# Reading a Copper Protein's Sticky Face, One Swap at a Time

The surface this binder covers is mostly the exposed face of a few β-strands, with loops and a short helix along the rim. It is mixed ground. Greasy side chains sit in the middle, positively charged ones run alongside, and a nearby loop is rich in acid. A binder here has to offer something oily, something flat and the right charges, each in the right place.

The target is a copper homeostasis protein from Cardiobacteriales, and the sequence used may be just one domain of it. Nobody has made or tested any binder described here: the structures and the effects on binding are all computed predictions.

Target sequence: MKRLHLTTLSLALALAACSSTTTKPDNDIQEIYVQNPKNTISWTGTYQGITPCANCDGIATMIILKPNLEYQMRTRMLGIEEVDQKSEGTFAWQTNNTHIEILPEDGIPKIYRVNNDFIELTLPNGEQIPTNDPEQYRLYKTD

Starting binder, a minibinder: MDKVIEKLDSYRVILEGRDLILFSVPWDDDDEVIYYFQDKELPGSKSKIKILKGVKKEDLKDPKGVLEVVRKALQ

Structure prediction before any mutation:
Amino acid sequence: MKRLHLTTLSLALALAACSSTTTKPDNDIQEIYVQNPKNTISWTGTYQGITPCANCDGIATMIILKPNLEYQMRTRMLGIEEVDQKSEGTFAWQTNNTHIEILPEDGIPKIYRVNNDFIELTLPNGEQIPTNDPEQYRLYKTD
Amino acid sequence: MDKVIEKLDSYRVILEGRDLILFSVPWDDDDEVIYYFQDKELPGSKSKIKILKGVKKEDLKDPKGVLEVVRKALQ
């Protein structure tokens, strides 16, 4: 009596291929977005940058995010404006815990994706602004 | 060839073949102009804005002064 167990356990070998990553990434371009910055990083502080402007040299932007969900913002269209545009108020986290909504006094909301060392301006729907250089839309934490 | 192009609120600087920008931002609430340095040649996530401390308007009165400020910012 021969019992033939030919259940070859041909498991799909997950090649745990050590896609361990040491293929030399171009680490100059590597971006990792934090999945839950609201709850996992220290997002309070001062963020600064120069964002694109179609009709000026750039928009200098400074945003202070406070622990109590208050913000202070200053902007200046470089080459055009001689005084800062200032606003302050409260900001709100979106339910995804990745984006914040800032509503300046002029009534145009700005949506930023929050990450470790920067916040990044997005489209109103929270999607990344189409560009070959997304760093143009980032405000970097300076403190 | 090193070159400085003065714009209204910035300097575009070619220094040793690098294309650089020095922004001069006179925020209303600050006593001094804040100078932001950007190296446009840095790829991706390394292209950060630096705030340059100790820079004064007189340091930037001619192209040689601008080049020196930017040269120090690269160090």
């Amino acid at each position: 009596m021969k019992r033939l167990h030919l259940t070859t356990l041909s498991l799909a070998l997950a090649l745990a291929a050590c896609s361990s990553t040491t293929t030399k990434p171009d680490n100059d371009i590597q971006e990792i977005y934090v999945q839950n910055p609201k709850n996992t990083i220290s997002w309070t502080g001062t963020y600064q940058g120069i964002t694109p402007c179609a009709n000026c040299d750039g928009i200098a932007t400074m945003i202070i995010l406070k622990p109590n969900l208050e913000y202070q913002m200053r902007t200046r269209m470089l080459g055009i404006e001689e005084v800062d545009q200032k606003s302050e108020g409260t900001f709100a986290w979106q339910t995804n815990n990745t984006h914040i909504e800032i509503l300046p006094e002029d009534g145009i909301p700005k949506i930023y994706r929050v990450n470790n060392d920067f916040i990044e301006l997005t489209l109103p729907n929270g999607e990344q602004i189409p560009t070959n250089d997304p760093e143009q839309y980032r405000l970097y934490k300076t403190d | 060839m090193d070159k400085v192009i003065e714009k209204l609120d910035s300097y575009r600087v070619i220094l040793e073949g690098r294309d650089l920008i020095l922004f001069s931002v006179p925020w209303d609430d600050d006593d001094e102009v804040i100078y932001y340095f950007q190296d446009k040649e840095l790829p991706g996530s390394k292209s950060k804005i630096k705030i340059l401390k100790g820079v004064k308007k007189e340091d930037l009165k001619d192209p040689k002064g601008v080049l020196e400020v930017v040269r120090k910012a690269l160090q």

In the starting model, the binder's third strand did much of the work. Its Phe23 and Val25 lay against the target's Leu78, with Ile50 and Ala60 close by. Its Trp27 spread over target residues including Ala60, Met62 and Arg74. Its Asp28 and Asp29 formed salt bridges with the target's Arg76 and Lys86. At one edge, the binder's Leu8 rested on the target's Gly79, beside the acidic Glu81 and Glu82. At the other, binder strands four and five met the target's Gln48, Tyr140 and Thr142.

## Leucine 8 to glutamate, phenylalanine 23 to valine, proline 43 to valine

A change was made to the binder: leucine 8 to glutamate, phenylalanine 23 to valine and proline 43 to valine. The outcome for binding was a predicted decline, so the starting binder stayed the working design. Leu8 had touched the target's Gly79, and Phe23 had covered Ile50 and Leu78, while Pro43 had no steady partner. The mutant's placement was too uncertain to read new contacts. Glutamate 8 would put negative charge near the target's acidic loop, which may have hurt, but the three swaps can't be separated.

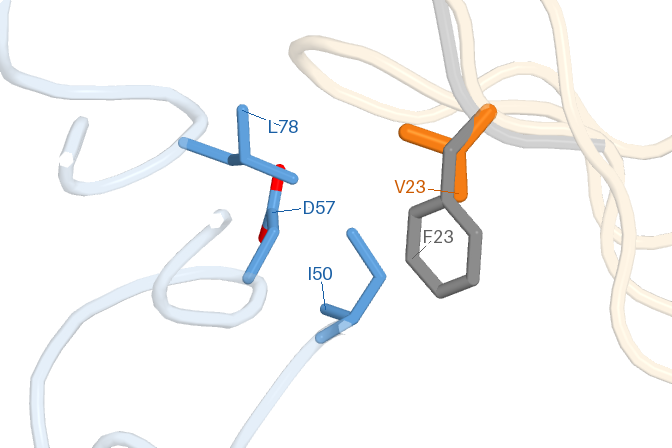
Phenylalanine 23 to valine, laid onto the earlier design's pose, with the old side chain in gray, the new one in orange and the target's Ile50, Asp57 and Leu78 in blue. Dashes in these pictures mark polar contacts in a single prediction; a bond that most other predictions lack is treated as absent in the text.

## Tyrosine 36 to phenylalanine

So here's the deal with the tyrosine 36 to phenylalanine mutant: it was predicted to bind the target about as well as before, and the swap was not kept. Tyr36, on the binder's fourth strand, had touched the target's Gln48 and hydrogen-bonded to it. Phe36 lost that bond but kept the contact and reached Gly49 and Ile50 too. Elsewhere, the binder's Trp27 gained a hydrogen bond to Gln48, while its Lys48 let go of the target's Tyr140. The retained aromatic ring probably explains why so little changed.

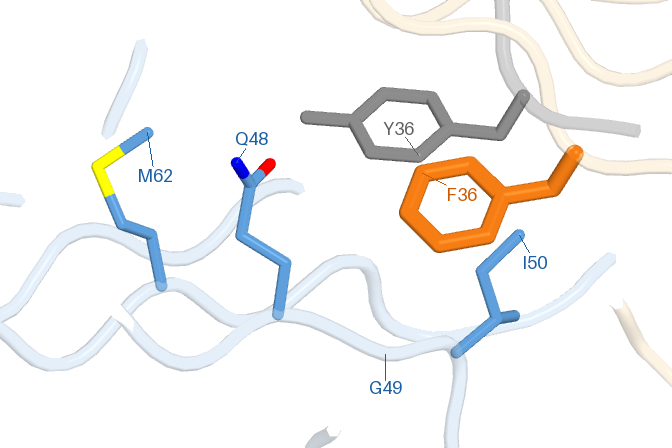
Tyrosine 36 to phenylalanine, shown with the target's Gln48, Gly49, Ile50 and Met62.

## Tyrosine 36 to glutamine

In the presence of glutamine at position 36, in place of tyrosine, binding to the target appeared diminished in the prediction. The working design kept Tyr36. Glutamine can still form hydrogen bonds, but it has no ring to lay against the target's Gln48 and its neighbors. The model gave no dependable position for the mutant, so its contacts can't be compared directly. Together with the phenylalanine result, this suggests that the ring matters more here than polarity alone.

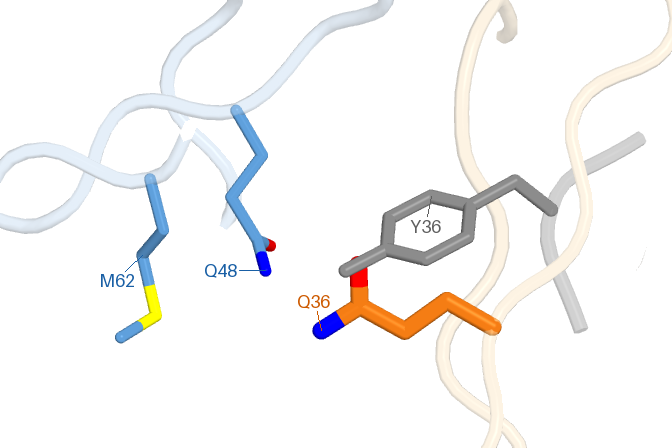
Tyrosine 36 to glutamine, shown with the target's Gln48 and Met62.

## Valine 25 to threonine, aspartate 28 to glutamate, serine 47 to asparagine

A change was made to the binder: valine 25 to threonine, aspartate 28 to glutamate and serine 47 to asparagine. The outcome for binding was a predicted decline, and none of the three was carried forward. Val25 had sat against the target's Ala60 and Leu78. Asp28 had paired with Arg76 and bonded to the backbone of Asp84, despite the like charge there. Ser47 had made only slight contact with Glu135. Threonine is more polar than valine, a poorer match for a greasy spot, but with no reliable pose the blame can't be assigned.

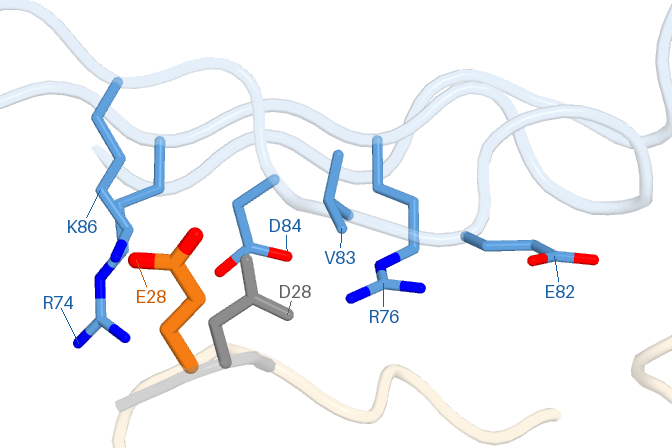
Aspartate 28 to glutamate, laid onto the earlier design's pose, with the target's Arg74, Arg76, Glu82, Val83, Asp84 and Lys86.

## Leucine 8 to lysine

So here's the deal with the leucine 8 to lysine mutant: it was predicted to bind the target far better. Lys8 became part of the working design. In its loop, Leu8 had only rested on the target's Gly79. Lys8 kept that contact and added a salt bridge with the target's Glu82. This was a single swap, so the predicted gain belongs to it. The likely reason is simple: a positive charge now faced an acidic loop.

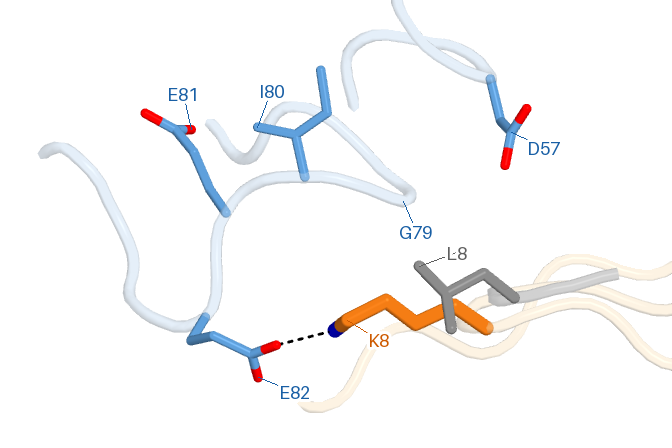
Leucine 8 to lysine, shown with the target's Asp57, Gly79, Ile80, Glu81 and Glu82.

## Tyrosine 36 to phenylalanine, with lysine 8 in place

In the presence of phenylalanine at position 36, now alongside Lys8, binding to the target appeared diminished in the prediction. Tyr36 stayed. As before, the hydrogen bond to the target's Gln48 went, contact spread to Gly49, and the binder's Trp27 gained a bond to Gln48. This time the binder's Lys48 lost Tyr140 and its Ile51 lost Gln48. Losing the hydroxyl may have cost something, but the contacts don't clearly show why the same swap fared worse in this setting.

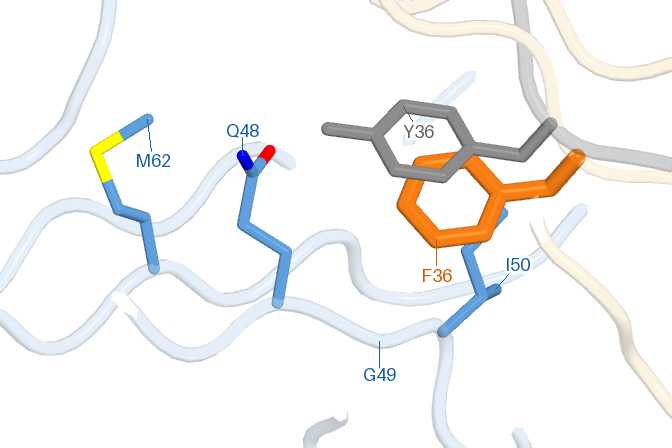
Tyrosine 36 to phenylalanine in the lysine 8 design, shown with the target's Gln48, Gly49, Ile50 and Met62.

## Lysine 48 to glutamine

A change was made to the binder: lysine 48 to glutamine. The outcome for binding was no real change, as predicted, and the working design kept its lysine. Lys48, on the fifth strand, had touched the target's Glu135 and Tyr140. Gln48 of the binder stayed against Tyr140, and its backbone formed a hydrogen bond to Glu135. A neutral side chain served about as well, which suggests that the positive charge contributes little at this edge.

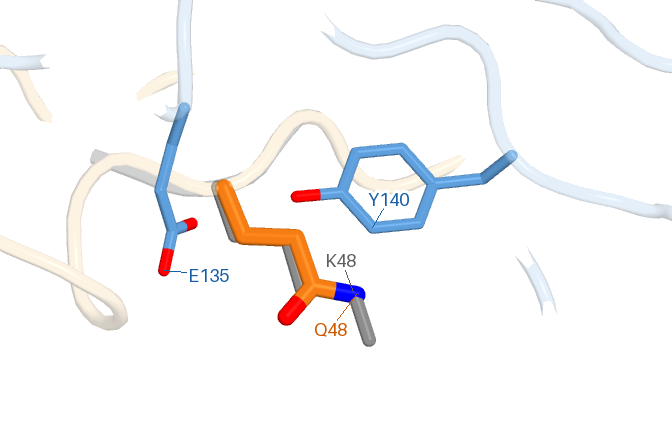
Lysine 48 to glutamine, shown with the target's Glu135 and Tyr140.

## Lysine 8 to asparagine

So here's the deal with the lysine 8 to asparagine mutant: it was predicted to bind the target far worse. Lys8 stayed in the working design. Asn8 gave up both the salt bridge with the target's Glu82 and the contact with Gly79, and hydrogen-bonded to Asp57 instead. Nearby, the binder's Lys7 lost its own salt bridge with Asp57. Asp29 of the binder did pair with the target's Arg74, but that didn't rescue the prediction. Asparagine is shorter than lysine and carries no charge, so it probably can't answer the acidic loop in the same way.

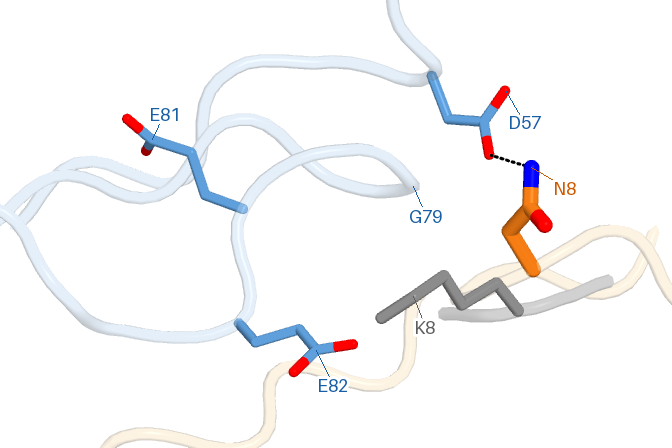
Lysine 8 to asparagine, shown with the target's Asp57, Gly79, Glu81 and Glu82.

## Aspartate 28 to asparagine

In the presence of asparagine at position 28, in place of aspartate, binding to the target appeared diminished in the prediction. The swap was dropped. Asp28 had held a salt bridge with the target's Arg76, along with hydrogen bonds around Arg74 and Asp84. Asn28 kept only faint contact with that neighborhood, though the binder's Pro26 now touched Arg76. Asparagine is neutral, so the salt bridge had to go. That may be part of the cost, but the wider loosening makes it hard to pin the decline on one interaction.

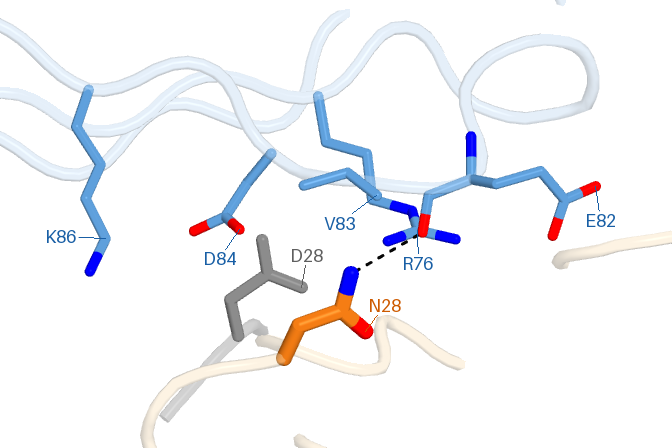
Aspartate 28 to asparagine, shown with the target's Arg76, Glu82, Val83, Asp84 and Lys86.

## Phenylalanine 23 to tyrosine, aspartate 28 to tyrosine, aspartate 39 to leucine

A change was made to the binder: phenylalanine 23 to tyrosine, aspartate 28 to tyrosine and aspartate 39 to leucine. The outcome for binding was a large predicted improvement, and all three joined Lys8 in the working design. Tyr23 covered the target's Ile50 and Leu78 just as Phe23 had. Tyr28 lost the salt bridge with Arg76 but kept its backbone bond to Arg74, so that salt bridge can't be indispensable. Residue 39 had no steady contact before or after. Elsewhere, the binder's Trp27 gained a bond to Gln48 and contact with Arg76, while Asp29 lost Lys86. The contacts don't reveal which swap mattered.

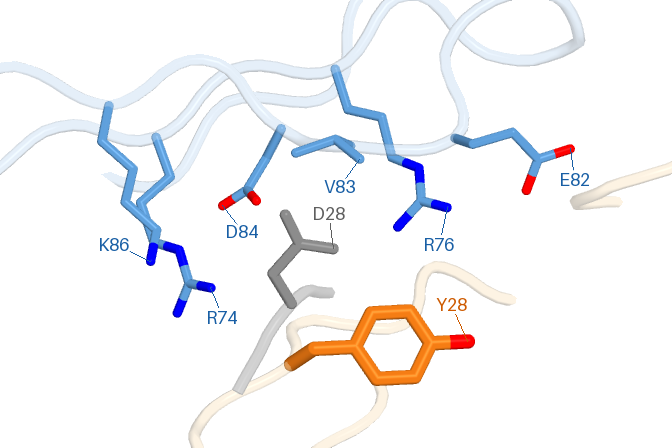
Aspartate 28 to tyrosine, shown with the target's Arg74, Arg76, Glu82, Val83, Asp84 and Lys86.

## Tyrosine 28 to aspartate

So here's the deal with the tyrosine 28 to aspartate mutant: it was predicted to bind the target about the same. Tyr28 was retained. This put the original residue back while leaving Tyr23 and Leu39 in place. Either way, the residue's backbone held its hydrogen bond to the target's Arg74, and a backbone bond depends less on which side chain is present. Tyrosine 28 alone therefore seems unlikely to account for the previous large gain.

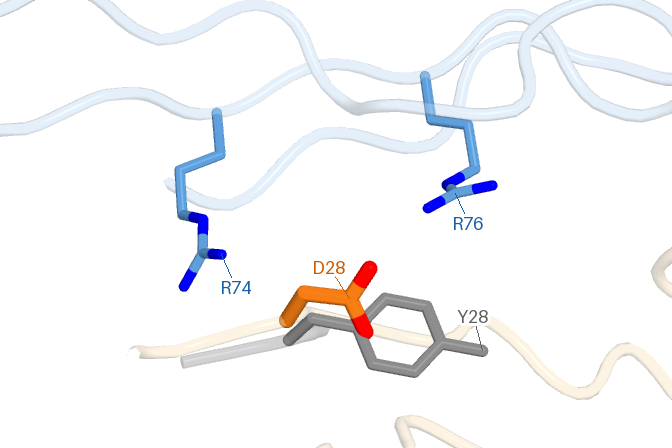
Tyrosine 28 to aspartate, shown with the target's Arg74 and Arg76.

## Lysine 48 to arginine

In the presence of arginine at position 48, in place of lysine, binding to the target appeared unaffected in the prediction. The working design kept Lys48. In this version of the complex, Lys48 made only glancing contact with the target's Glu135, and Arg48 did the same. Both side chains are long and positively charged, so the similar result is unsurprising. It also agrees with the earlier glutamine swap: this position looks forgiving.

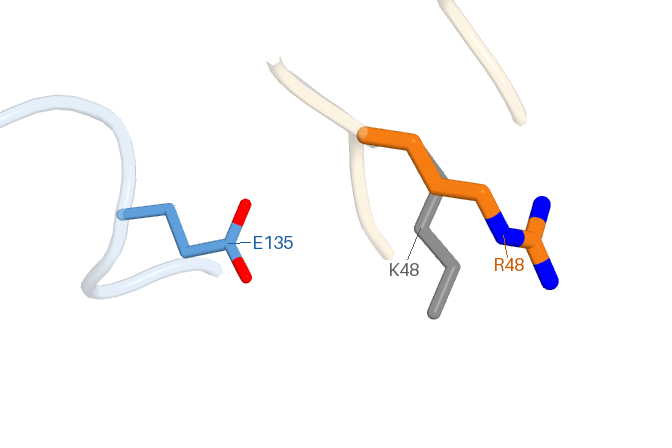
Lysine 48 to arginine, shown with the target's Glu135.

## Valine 25 to glutamate, proline 26 to glutamine, aspartate 29 to glutamate

A change was made to the binder: valine 25 to glutamate, proline 26 to glutamine and aspartate 29 to glutamate. The outcome for binding was a large predicted decline, and all three were rejected. Val25 had covered the target's Ala60 and Leu78, Pro26 had touched Arg76 and bonded to it through its backbone, and Asp29 had paired with Arg74. No trustworthy arrangement emerged for the mutant. A charged glutamate against the greasy Ala60 and Leu78 is a plausible culprit, but the trio can't be untangled.

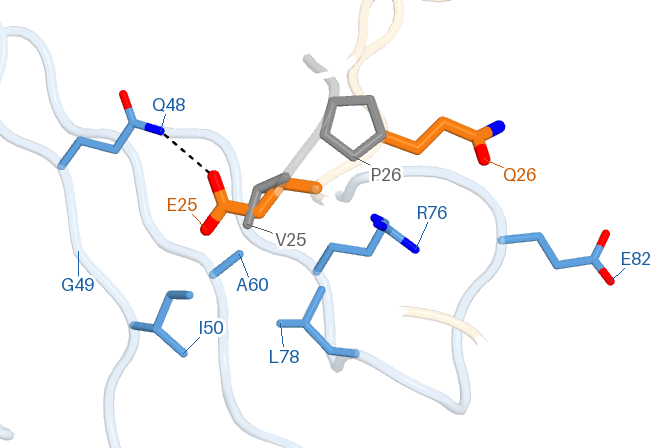
Valine 25 to glutamate and proline 26 to glutamine, shown with the target's Gln48, Gly49, Ile50, Ala60, Arg76, Leu78 and Glu82.

## Lysine 7 to glycine, tyrosine 23 to phenylalanine, tyrosine 28 to lysine

So here's the deal with the mutant combining lysine 7 to glycine, tyrosine 23 to phenylalanine and tyrosine 28 to lysine: it was predicted to bind the target about the same. None of the swaps was adopted. Gly7 lost the salt bridge that Lys7 had made with the target's Asp57. Phe23 still covered Ile50 and Leu78, and residue 28 kept its backbone bond to Arg74. Phenylalanine and tyrosine share an aromatic ring, which may be what position 23 needs, though small effects could have cancelled within the group.

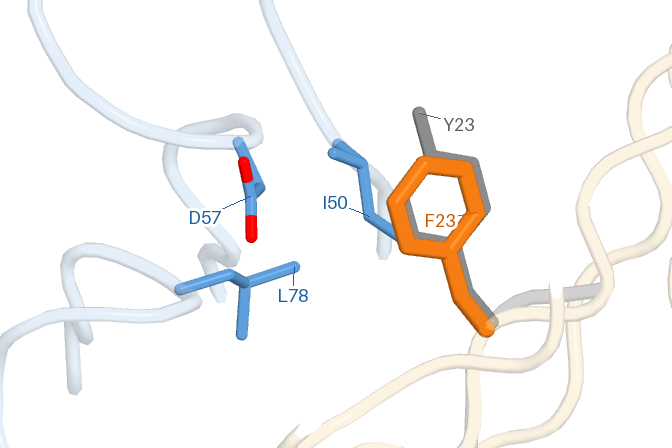
Tyrosine 23 to phenylalanine, shown with the target's Ile50, Asp57 and Leu78.

## Tryptophan 27 to tyrosine, tyrosine 28 to phenylalanine, glutamine 38 to lysine

In the presence of tyrosine at 27, phenylalanine at 28 and lysine at 38, replacing tryptophan, tyrosine and glutamine, binding to the target appeared greatly diminished in the prediction. The working design was unchanged. Trp27 had spread across the target from Ala60 and Met62 to Arg74 and Arg76, with a hydrogen bond to Gln48. Gln38 had rested on Ile50. The mutant's pose was too uncertain to interpret. Tyrosine is smaller than tryptophan and may not fill the same area, but this group alone can't prove it.

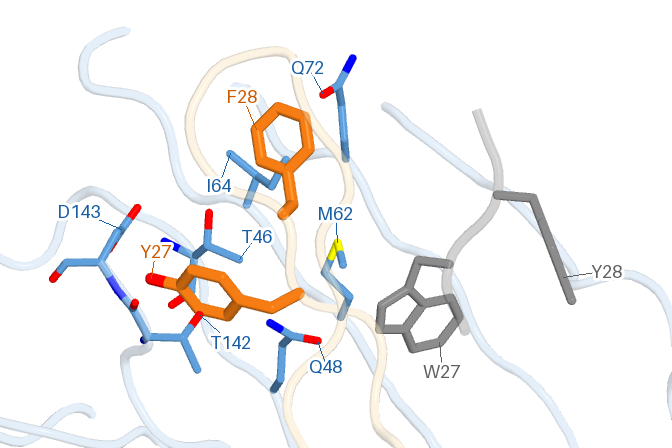
Tryptophan 27 to tyrosine and tyrosine 28 to phenylalanine, laid onto the earlier design's pose, with the target's Thr46, Gln48, Met62, Ile64, Gln72, Thr142 and Asp143.

## Tryptophan 27 to aspartate

A change was made to the binder: tryptophan 27 to aspartate. The outcome for binding was a large predicted decline, and Trp27 stayed. Here the swap stood alone, so the loss can be laid at this position. Aspartate is small and charged, and it probably can't replace the broad aromatic surface that tryptophan laid over the target's strands. The model could not place the mutant with any assurance, so what replaced those contacts is unknown.

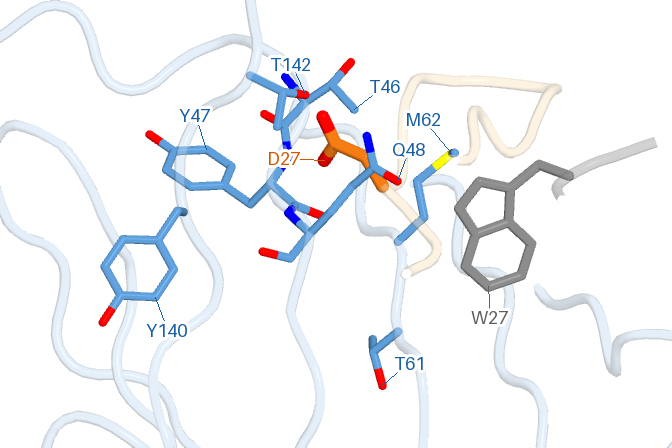
Tryptophan 27 to aspartate, laid onto the earlier design's pose, with the target's Thr46, Tyr47, Gln48, Thr61, Met62, Tyr140 and Thr142.

## Serine 47 to threonine

So here's the deal with the serine 47 to threonine mutant: it was predicted to bind the target about the same. Ser47 was kept. In its loop, Ser47 had hydrogen-bonded to the target's Asp133. Thr47 kept that bond and rested against the same residue. Both side chains carry a hydroxyl, which likely explains the even result, and threonine's extra bulk brought no clear predicted benefit.

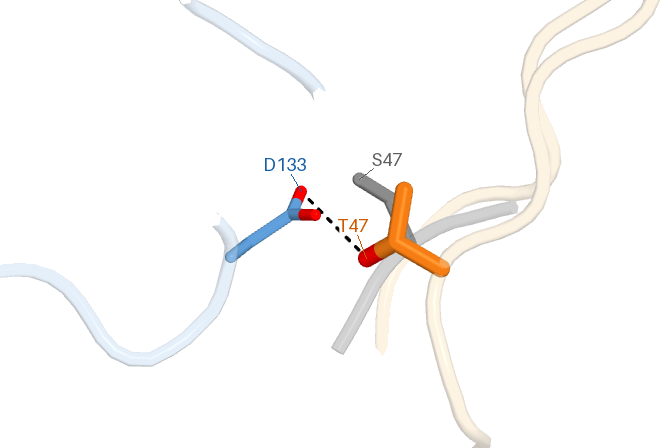
Serine 47 to threonine, shown with the target's Asp133.

## Lysine 8 to phenylalanine, tyrosine 23 to tryptophan, valine 25 to isoleucine

In the presence of phenylalanine at 8, tryptophan at 23 and isoleucine at 25, replacing lysine, tyrosine and valine, binding to the target appeared greatly diminished in the prediction. All three swaps were discarded. Lys8 had paired with the target's Glu82, Tyr23 had covered Ile50 and Leu78, and Val25 had sat on Ala60 and Leu78. Phenylalanine has no charge to offer Glu82, which fits the other results at position 8. The shares owed to the two bulkier side chains remain unknown, since the pose was unreliable.

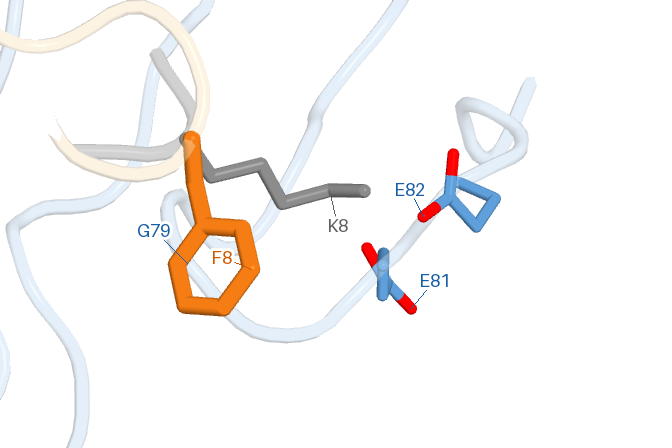
Lysine 8 to phenylalanine, laid onto the earlier design's pose, with the target's Gly79, Glu81 and Glu82.

## Valine 25 to leucine, lysine 48 to methionine, lysine 53 to isoleucine

A change was made to the binder: valine 25 to leucine, lysine 48 to methionine and lysine 53 to isoleucine. The outcome for binding was a large predicted decline, and the working design stood. Leu25 kept the target's Leu78 but traded Ala60 for Ile50. Met48 and Ile53 lost faint contacts with Glu135 and with Lys141 and Thr142. Farther off, the binder's Lys7 lost Asp57, Lys8 lost Gly79 and Asp9 lost Leu78. Leucine's larger size may have disturbed the fit, but the combination leaves that open.

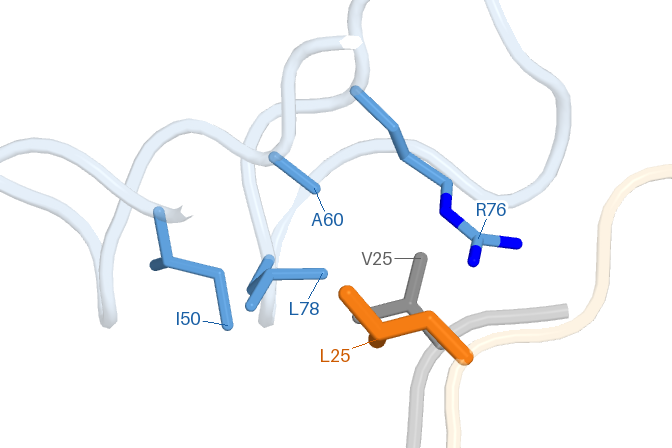
Valine 25 to leucine, shown with the target's Ile50, Ala60, Arg76 and Leu78.

## The best design

The best design overall carries Lys8, Tyr23, Tyr28 and Leu39, and is predicted to bind far better than the starting binder.

Best binder: MDKVIEKKDSYRVILEGRDLILYSVPWYDDDEVIYYFQLKELPGSKSKIKILKGVKKEDLKDPKGVLEVVRKALQ

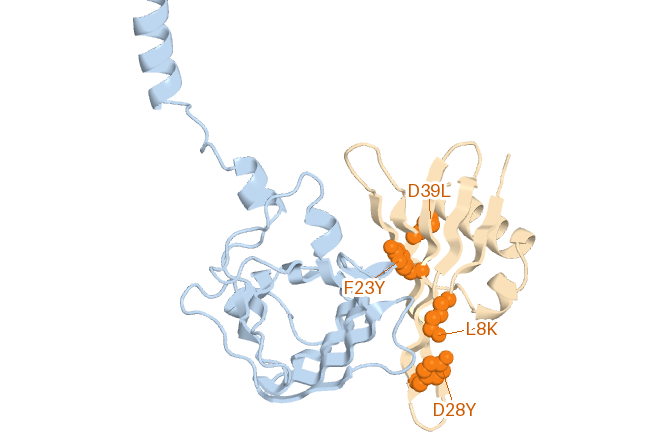
The whole complex, with the target in pale blue, the binder in pale orange and the side chains that differ from the start as orange spheres.

## What this target wants from a binder

The predictions favor a positive charge at binder position 8, facing the target's Glu82. Lysine brought a large gain by itself, and asparagine gave it up. Glutamate and phenylalanine also fared badly there, though in company.

They favor tryptophan at 27, spread over the target's strands. Aspartate alone was very costly, and tyrosine failed as part of a group. An aromatic ring also looks right at 36, beside the target's Gln48. Tyrosine is the safest choice: phenylalanine ranged from neutral to worse, and glutamine was worse.

For the greasy patch around the target's Ile50, Ala60 and Leu78, the predictions favor phenylalanine or tyrosine at 23 and valine at 25. Every replacement for that valine, whether polar, charged or simply larger, came with a decline, but always alongside other swaps. Proline 26 and aspartate 29 are best left alone for now, because they were changed only together with 25.

Other positions seem more relaxed. Position 48 accepted glutamine or arginine, and 47 accepted threonine. In the later design, 28 accepted aspartate, and lysine within a group, although asparagine had been costly earlier. Leucine 39 remains a puzzle: it arrived with a large predicted gain, touches nothing steadily and was never tested alone.

The things to avoid, then, are negative charge beside the acidic loop, polar or charged side chains against the greasy patch, and anything small in place of the broad tryptophan.